# An antibody Fv against a DUF3791 protein, substitution by substitution

Let's begin with the starting design, an antibody Fv, and its target, a DUF3791 domain-containing protein from Selenobaculum gbiensis.

Starting design: VH: EVQLQESGPGLVQPSQSLSITCTVSGFTGSVGSIHWVRQSPGKGLEWLGVIFFFDSTAYNAAFISRLSISKDNSKSQVFFKMNSLQTNDTAIYFCVRPYRRFRRSVYWGQGTLVTVSA VL: DVLMTQTPLSLPVSLGDQASISCRSSQTLLDESGDNWLEWYLQKPGQSPKLLIYKASNRASGVPDRFSGSGSGTDFTLKISRVEAADLGVYYCFQSVTNPLTFGGGTKLEIK

Target: MADMMDIMKISHHKAQKLMQRWIQRKFIPRQCFYYRYQGMFIGIDNTEGECFVENFKDLRTCLDWCHGIFEISELDEYKRQYRLGDDSIA

Modelled complex:
């Protein structure tokens, strides 16, 4: 099922606190979060309570991953399609 | 595609240290959270510890005095080190990565056998 | 530590039979959100364990619907509606609610 939840921008500090709460099996909102840290974009997907974390070099890729557009194992396929779409408009 | 591969010494003498490297491939820029699990005939499957994406660690208390887990994200590697090995530490050692693939998925490496023998 | 007790230890079956495996934990596996942090794994000979079920009742990606998990709190069951040769091996339950994370002792599903 595609994820239609909003993605909340958070601070690095808030992300660490969220992850500590999740490790302790405490309540975390069922949504996605992202933050920027040292030139990377980090996505946190808690839509199913699993707090999956992945990092990316650009924001569009991070948000698309959070939305379930692609899974991390499909990143190369996604980038080919992403670049083709951008190039064909330009 | 995603692959985890353990590389270890095979044979270790009692009282020595064990070092195993888990190489994570098929992901761009992220190792993620990596758990270590071992399997032996006498004790079955035992969880040893985890290093999380944010570099914090958690260890099974039975191993915390002699176990450290670290990582190098630039090389996509996680390092497992356990000191003071005894013969009952003989086991297959696995690195394990949970990840999202529409639903929860978990990759296990193939495992590396470590034999502790004089 | 949370003790995970599986029964039976060995479960001989004929192909096509239904199989049922029990896992009982010494403490509740429920979190604050009402999720049960209980997983089921299958380990075939010579292979690493593979995830079948997570959060007690959800099938992992690629797992056929003849596998179903049920239960809550401390009592959990894995059912296989029609056993196939590919289902033979050792089944483990696993809790991830409390450190140390712990496995059950295993249930070997084998041919009569």
């Amino acid at each position: 099922m595609a994820d239609m939840m909003d993605i909340m921008k958070i601070s690095h500090h808030k992300a660490q606190k969220l992850m500590q709460r999740w490790i302790q099996r405490k309540f975390i909102p069922r949504q996605c979060f992202y933050y920027r840290y040292q030139g990377m974009f980090i996505g946190i997907d808690n839509t199913e309570g699993e707090c999956f974390v992945e990092n990316f070099k650009d924001l569009r890729t991070c948000l698309d991953w959070c939305h379930g557009i692609f899974e991390i194992s499909e990143l190369d396929e996604y980038k080919r399609q992403y670049r083709l779409g951008d190039d064909s408009i330009a | 595609e995603v692959q985890l591969q353990e590389s270890g010494p095979g044979l270790v003498q009692p009282s020595q240290s064990l070092s195993i490297t888990c190489t994570v491939s098929g992901f761009t820029g992220s190792v993620g959270s990596i758990h270590w699990v071992r399997q032996s005939p006498g004790k079955g499957l035992e969880w040893l510890g985890v290093i999380f994406f944010f570099d914090s660690t958690a260890y099974n208390a039975a191993f915390i005095s002699r176990l450290s887990i670290s990582k190098d994200n630039s090389k996509s590697q996680v390092f497992f080190k356990m000191n003071s090995l005894q013969t009952n530490d003989t086991a297959i050692y696995f690195c394990v990565r949970p990840y999202r693939r529409f639903r929860r998925s978990v990759y296990w490496g193939q495992g590396t056998l470590v034999t502790v023998s004089a | 530590d949370v003790l995970m007790t599986q029964t039976p230890l060995s479960l001989p079956v004929s192909l096509g039979d239904q199989a049922s495996i029990s896992c009982r934990s010494s403490q509740t596996l429920l979190d604050e959100s009402g999720d049960n942090w209980l997983e089921w794994y299958l380990q075939k000979p010579g292979q690493s364990p593979k995830l079948l079920i997570y959060k007690a009742s959800n099938r992992a990606s690629g797992v056929p619907d003849r596998f179903s998990g049920s239960g809550s709190g401390t009592d959990f069951t894995l059912k296989i509606s029609r056993v196939e040769a590919a289902d033979l091996g050792v089944y483990y339950c696993f809790q991830s609610v409390t450190n140390p994370l712990t496995f059950g002792g295993g249930t070997k599903l084998e041919i009569k």

Residues are numbered sequentially along each chain, not by an antibody scheme. Every structure and binding effect we discuss comes from computation, not experiment.

From CDR-H2, heavy-chain F52, F53 and F54 rest on a largely hydrophobic stretch of target helix and strands. From CDR-H3, heavy-chain R97, R100 and R104 form salt bridges with the target's acidic residues. The light chain meets the target loop running from R25 to R30.

## 1. Light-chain E32D

The E32D variant is predicted to bind about as strongly as the starting design. The shorter acid loses a hydrogen bond to the backbone of target F27, but keeps its backbone pairing with target R25 and its packing on K26. The lost bond seems dispensable. We keep E32.

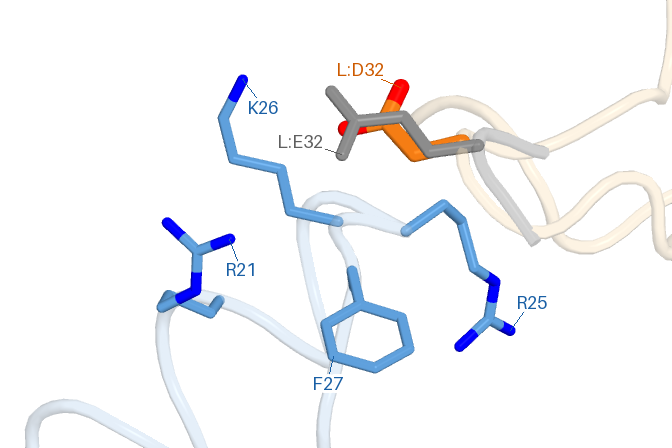
Light-chain E32D near target R25, K26 and F27, with the old side chain gray, the new one orange and target residues blue. These views use one predicted model apiece and draw its polar contacts as dashes; the discussion ignores those that don't recur across predictions.

## 2. Heavy-chain F54L/R100G

Carrying F54L/R100G, the binder is impaired in predicted binding. F54 lay against target A15, M19 and Y35, whereas leucine only grazes the surface. Glycine gives up R100's salt bridges to target D45 and E71 and its packing on target F52 and W65. The pose shifts, and either substitution could be responsible.

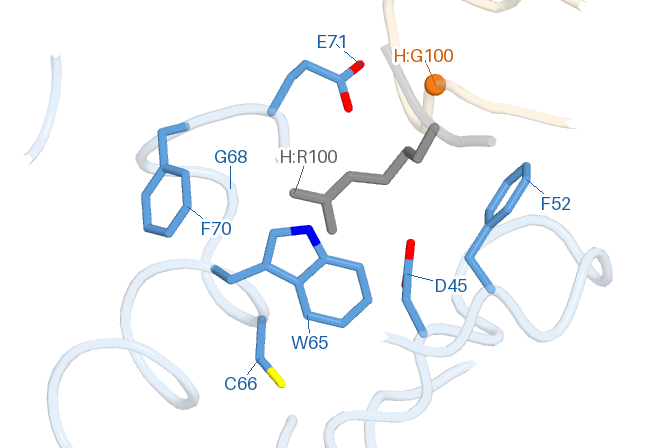
Heavy-chain R100G near target D45, F52, W65 and E71.

## 3. Heavy-chain F53H

Set F53H against the starting design, and the variant is expected to bind more weakly. Phenylalanine contacts target I42, V53 and N55, while histidine retains only V53. A smaller, more polar ring probably suits these greasy strand residues less well.

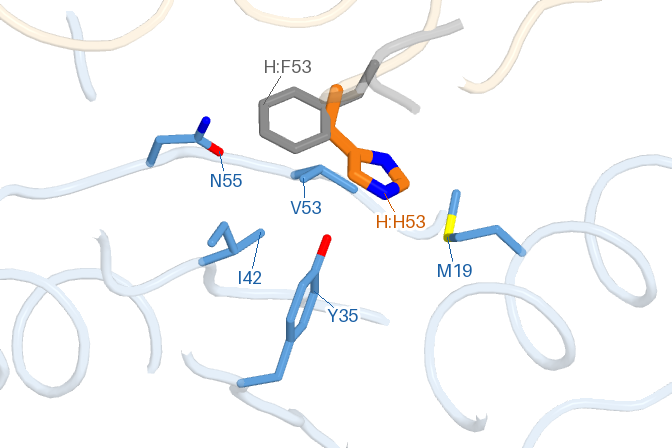
Heavy-chain F53H near target I42, V53 and N55.

## 4. Light-chain Y54H

For this binder, Y54H hinders predicted binding. Either residue at this framework position merely brushes target E50, so the local contacts don't explain it. Heavy-chain R100 loses its hold on target W65 and F70, hinting at an indirect effect.

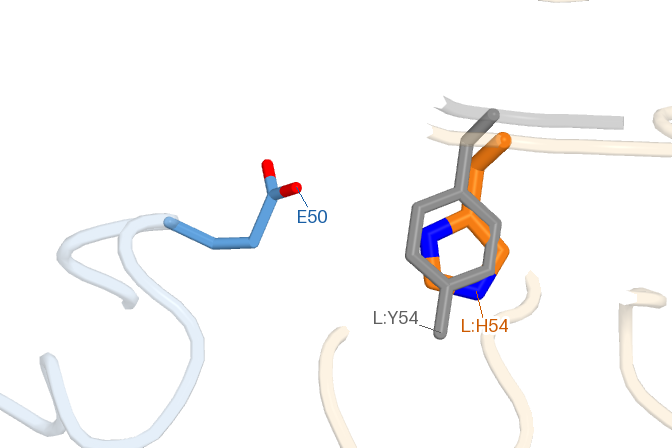
Light-chain Y54H beside target E50.

## 5. Heavy-chain R100P with light-chain D31Y

Together, R100P/D31Y are predicted to leave a far poorer binder. No reliable placement emerges, so we cannot read new contacts. Proline cannot supply arginine's salt bridges and may distort CDR-H3, while tyrosine replaces an aspartate that sat against target R25. We cannot divide the blame.

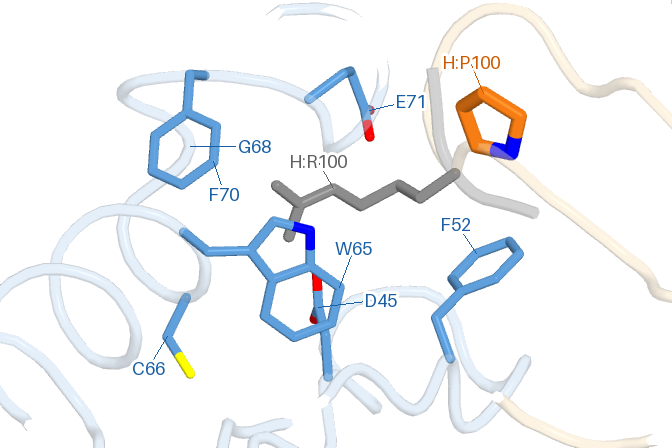
Heavy-chain R100P with target D45, F52, W65 and E71.

## 6. Light-chain S33Y

In the S33Y variant, the modelled bond with the target is stronger than in the starting design. Serine hardly reaches target F27 and R30, whereas tyrosine packs against both. A ring plausibly suits an aromatic neighbor and an arginine's long, flat side chain. The pose also shifts, and heavy-chain S30 gains hydrogen bonds to target E54 and the backbone of N55. We carry S33Y forward as the best design so far.

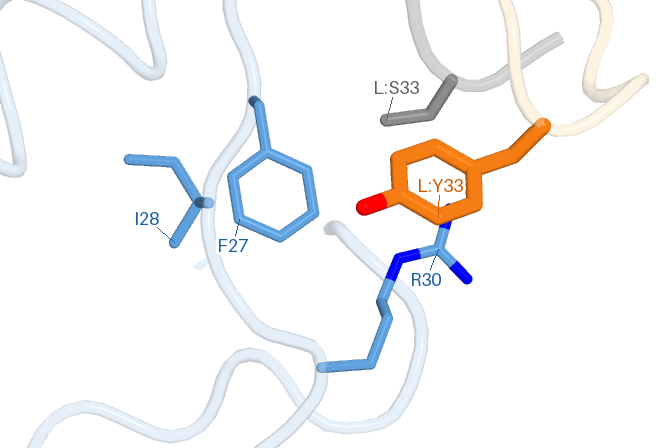
Light-chain S33Y near target F27, I28 and R30.

## 7. Heavy-chain F52L

With F52L, predicted binding is greatly impaired relative to the best design so far. Leucine still meets target M19 and W22, and even adds I23. However, heavy-chain G29 and S30 lose their hydrogen bonds to target N55. Perhaps the flat phenyl ring seats the heavy chain in a way a branched side chain cannot.

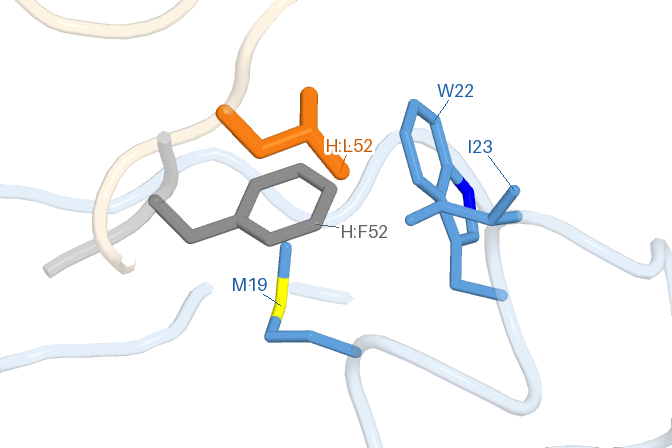
Heavy-chain F52L near target M19, W22 and I23.

## 8. Heavy-chain F102Y

Compare F102Y with the best design so far, and the two are expected to bind about the same. Both residues hydrogen-bond to target E71 through their own backbone, so the added hydroxyl apparently has little to do. We leave it behind.

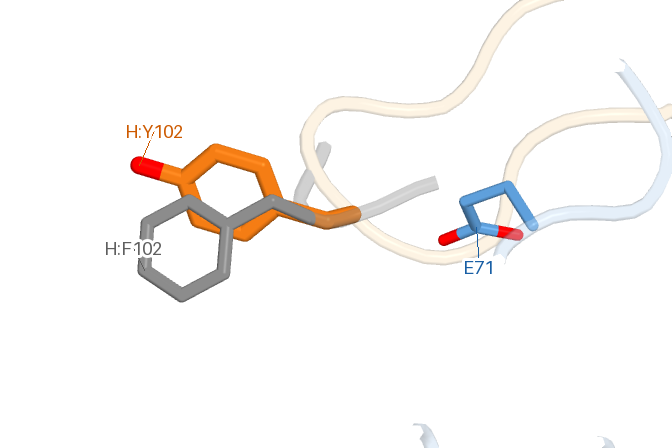
Heavy-chain F102Y beside target E71.

## 9. Heavy-chain S33R

In the computed comparison, S33R hinders binding. Serine only skims target V53, while arginine reaches target W22. But the pose moves, and heavy-chain G29 and S30 lose hydrogen bonds to target E54 and N55. The bulk may buy one contact by disturbing others.

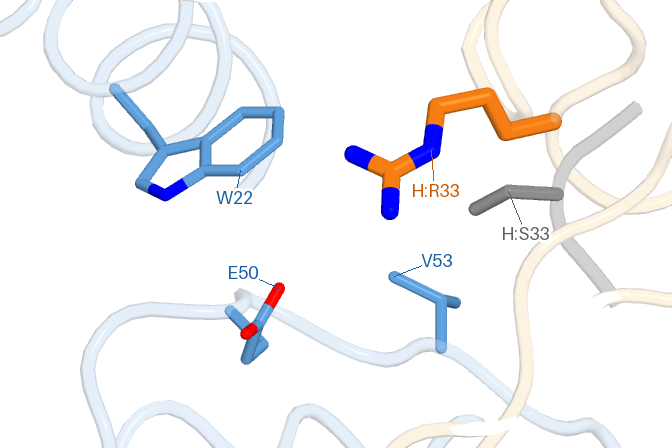
Heavy-chain S33R near target W22, E50 and V53.

## 10. Heavy-chain V31S/F102K

Against the best design so far, V31S/F102K is predicted to make a better binder. Locally that is puzzling, because both positions lose a backbone hydrogen bond, to target N55 and E71 respectively. Elsewhere, heavy-chain T28 gains packing on target L75, and heavy-chain R100 bonds with target E71 and the backbone of W65. The loops may settle better, and lysine may suit the acidic surroundings, but neither substitution is isolated. Both join S33Y in the best design so far.

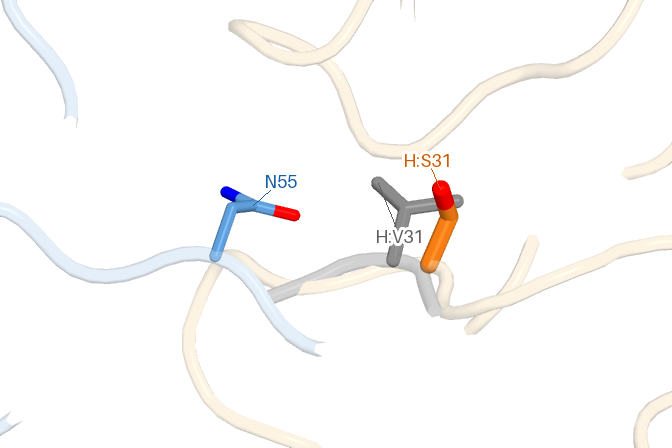
Heavy-chain V31S beside target N55.

## 11. Heavy-chain F52Y with light-chain S96G

In the F52Y/S96G variant, modelled binding is far weaker than in the best design so far. Tyrosine keeps contact with target M19 and W22 and adds I23. Glycine preserves the backbone hydrogen bond to target R25 but removes the one from serine's hydroxyl. This step alone cannot separate their effects.

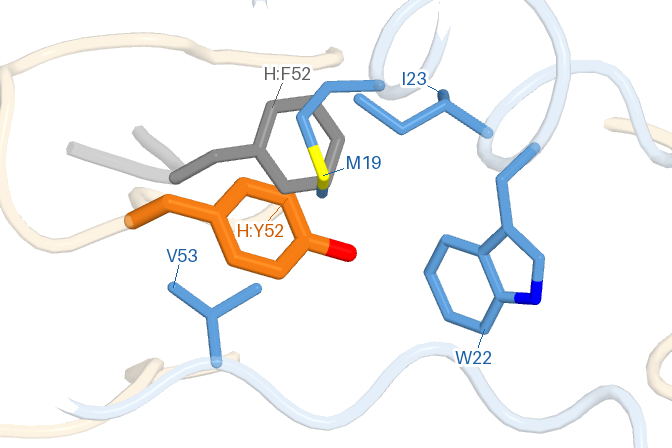
Heavy-chain F52Y near target M19, W22 and I23.

## 12. Heavy-chain F52Y

Carrying only F52Y, the binder is impaired in predicted binding. Tyrosine trades target W22 for I23, and heavy-chain D55 and T57 lose hydrogen bonds to target H12 and Q20. Since leucine also fares poorly, this site seems to favor phenylalanine's particular shape. The drop is smaller than in step 11, suggesting that light-chain S96G added a cost there.

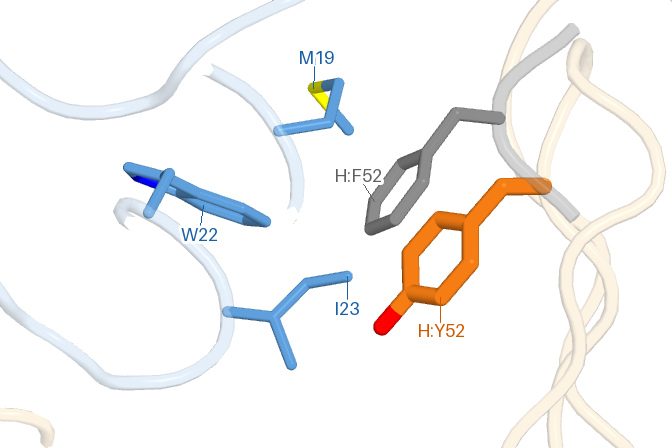
Heavy-chain F52Y with target M19, W22 and I23.

## 13. Heavy-chain T57M

The T57M variant and the best design so far are expected to bind about equally. The hydrogen bond to target Q20 comes from this residue's backbone and survives, which probably explains the tolerance. Threonine stays.

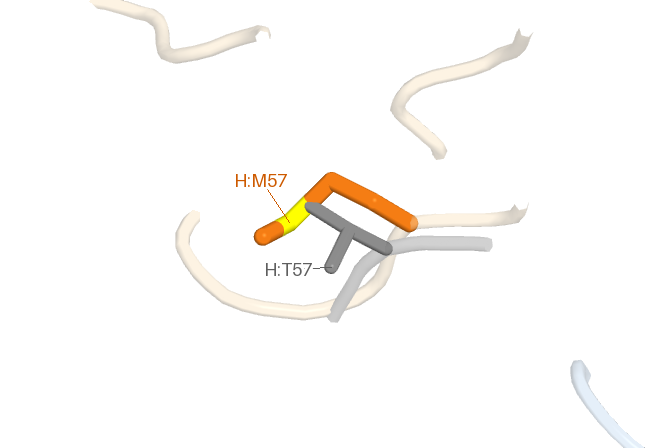
Heavy-chain T57M, with no target residue close enough to be drawn.

## 14. Heavy-chain S30T/S56D

For this binder, S30T/S56D greatly hinders predicted binding. S30 hydrogen-bonds to target E54 and N55, whereas threonine scarcely meets N55, perhaps because its methyl group spoils a close fit. At position 56, aspartate turns a glancing contact with target Q16 into packing, but puts a charge near the hydrophobic patch. Heavy-chain F53 also loses target A15 and M19. Either substitution may contribute.

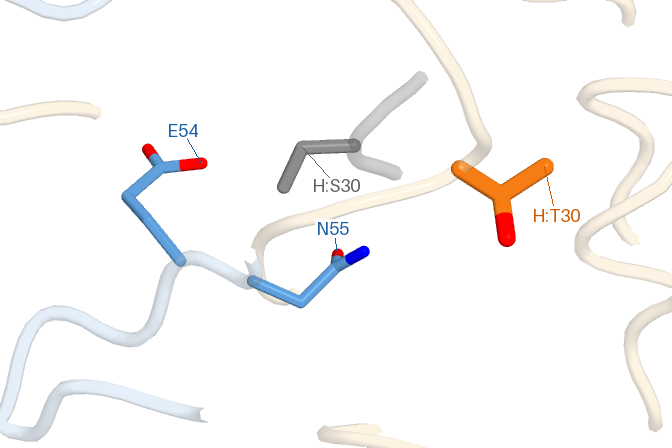
Heavy-chain S30T near target E54 and N55.

## 15. Light-chain Y33D

Against the best design so far, Y33D is predicted to leave a poorer binder. Aspartate forms a salt bridge with target R30, but loses tyrosine's packing on target F27 and its hydrogen bond to the backbone of I28. Matching the charge apparently doesn't repay losing the ring.

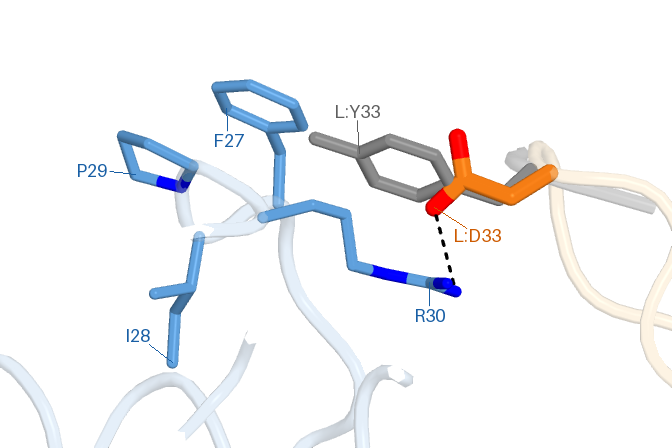
Light-chain Y33D near target F27, I28 and R30.

## 16. Light-chain Y33F

In the Y33F variant, modelled binding is about as strong as in the best design so far. Phenylalanine gives up the hydrogen bond to target I28 but still lies against F27 and R30. Taken with serine and aspartate, this suggests that the ring matters more than the hydroxyl. Tyrosine stays.

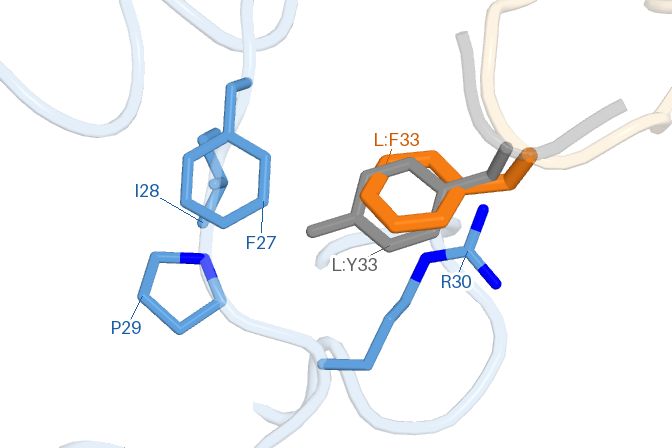
Light-chain Y33F with target F27, I28 and R30.

## What this target wants

The best design overall carries light-chain S33Y and heavy-chain V31S/F102K. It is predicted to bind better than the start, and its modelled interface is moderately confident.

Final design: VH: EVQLQESGPGLVQPSQSLSITCTVSGFTGSSGSIHWVRQSPGKGLEWLGVIFFFDSTAYNAAFISRLSISKDNSKSQVFFKMNSLQTNDTAIYFCVRPYRRKRRSVYWGQGTLVTVSA VL: DVLMTQTPLSLPVSLGDQASISCRSSQTLLDEYGDNWLEWYLQKPGQSPKLLIYKASNRASGVPDRFSGSGSGTDFTLKISRVEAADLGVYYCFQSVTNPLTFGGGTKLEIK

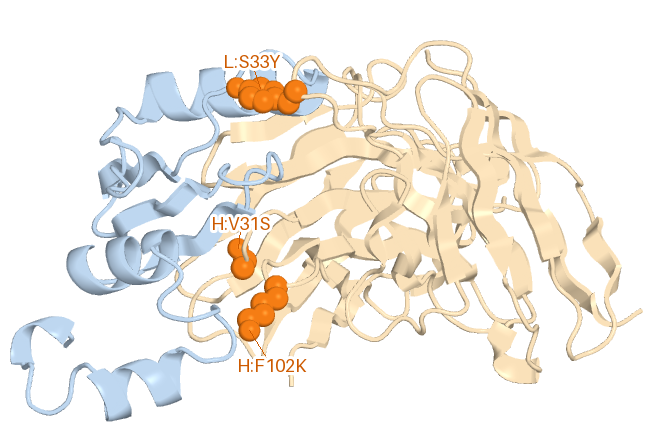
The final complex, with the target pale blue, the binder pale orange and side chains that differ from the start as orange spheres.

So what do the predictions favor? First, rings: tyrosine or phenylalanine at light-chain 33 against target F27 and R30, phenylalanine at heavy-chain 52 against target M19 and W22, and phenylalanine at heavy-chain 53 against target I42 and V53.

Second, they favor keeping the polar anchors, although that evidence comes from paired substitutions. Heavy-chain R100 reaches target D45 and E71, heavy-chain S30 reaches target E54 and N55, and light-chain S96 reaches target R25. Heavy-chain F54 and the V31S/F102K pair are likewise worth keeping on paired evidence.

Light-chain 32 and heavy-chain 57 tolerate the replacements tried, with their backbone bonds intact. The predictions argue against leucine or tyrosine at heavy-chain 52, histidine at heavy-chain 53 or light-chain 54, arginine at heavy-chain 33, and exchanging the ring at light-chain 33 for a salt bridge.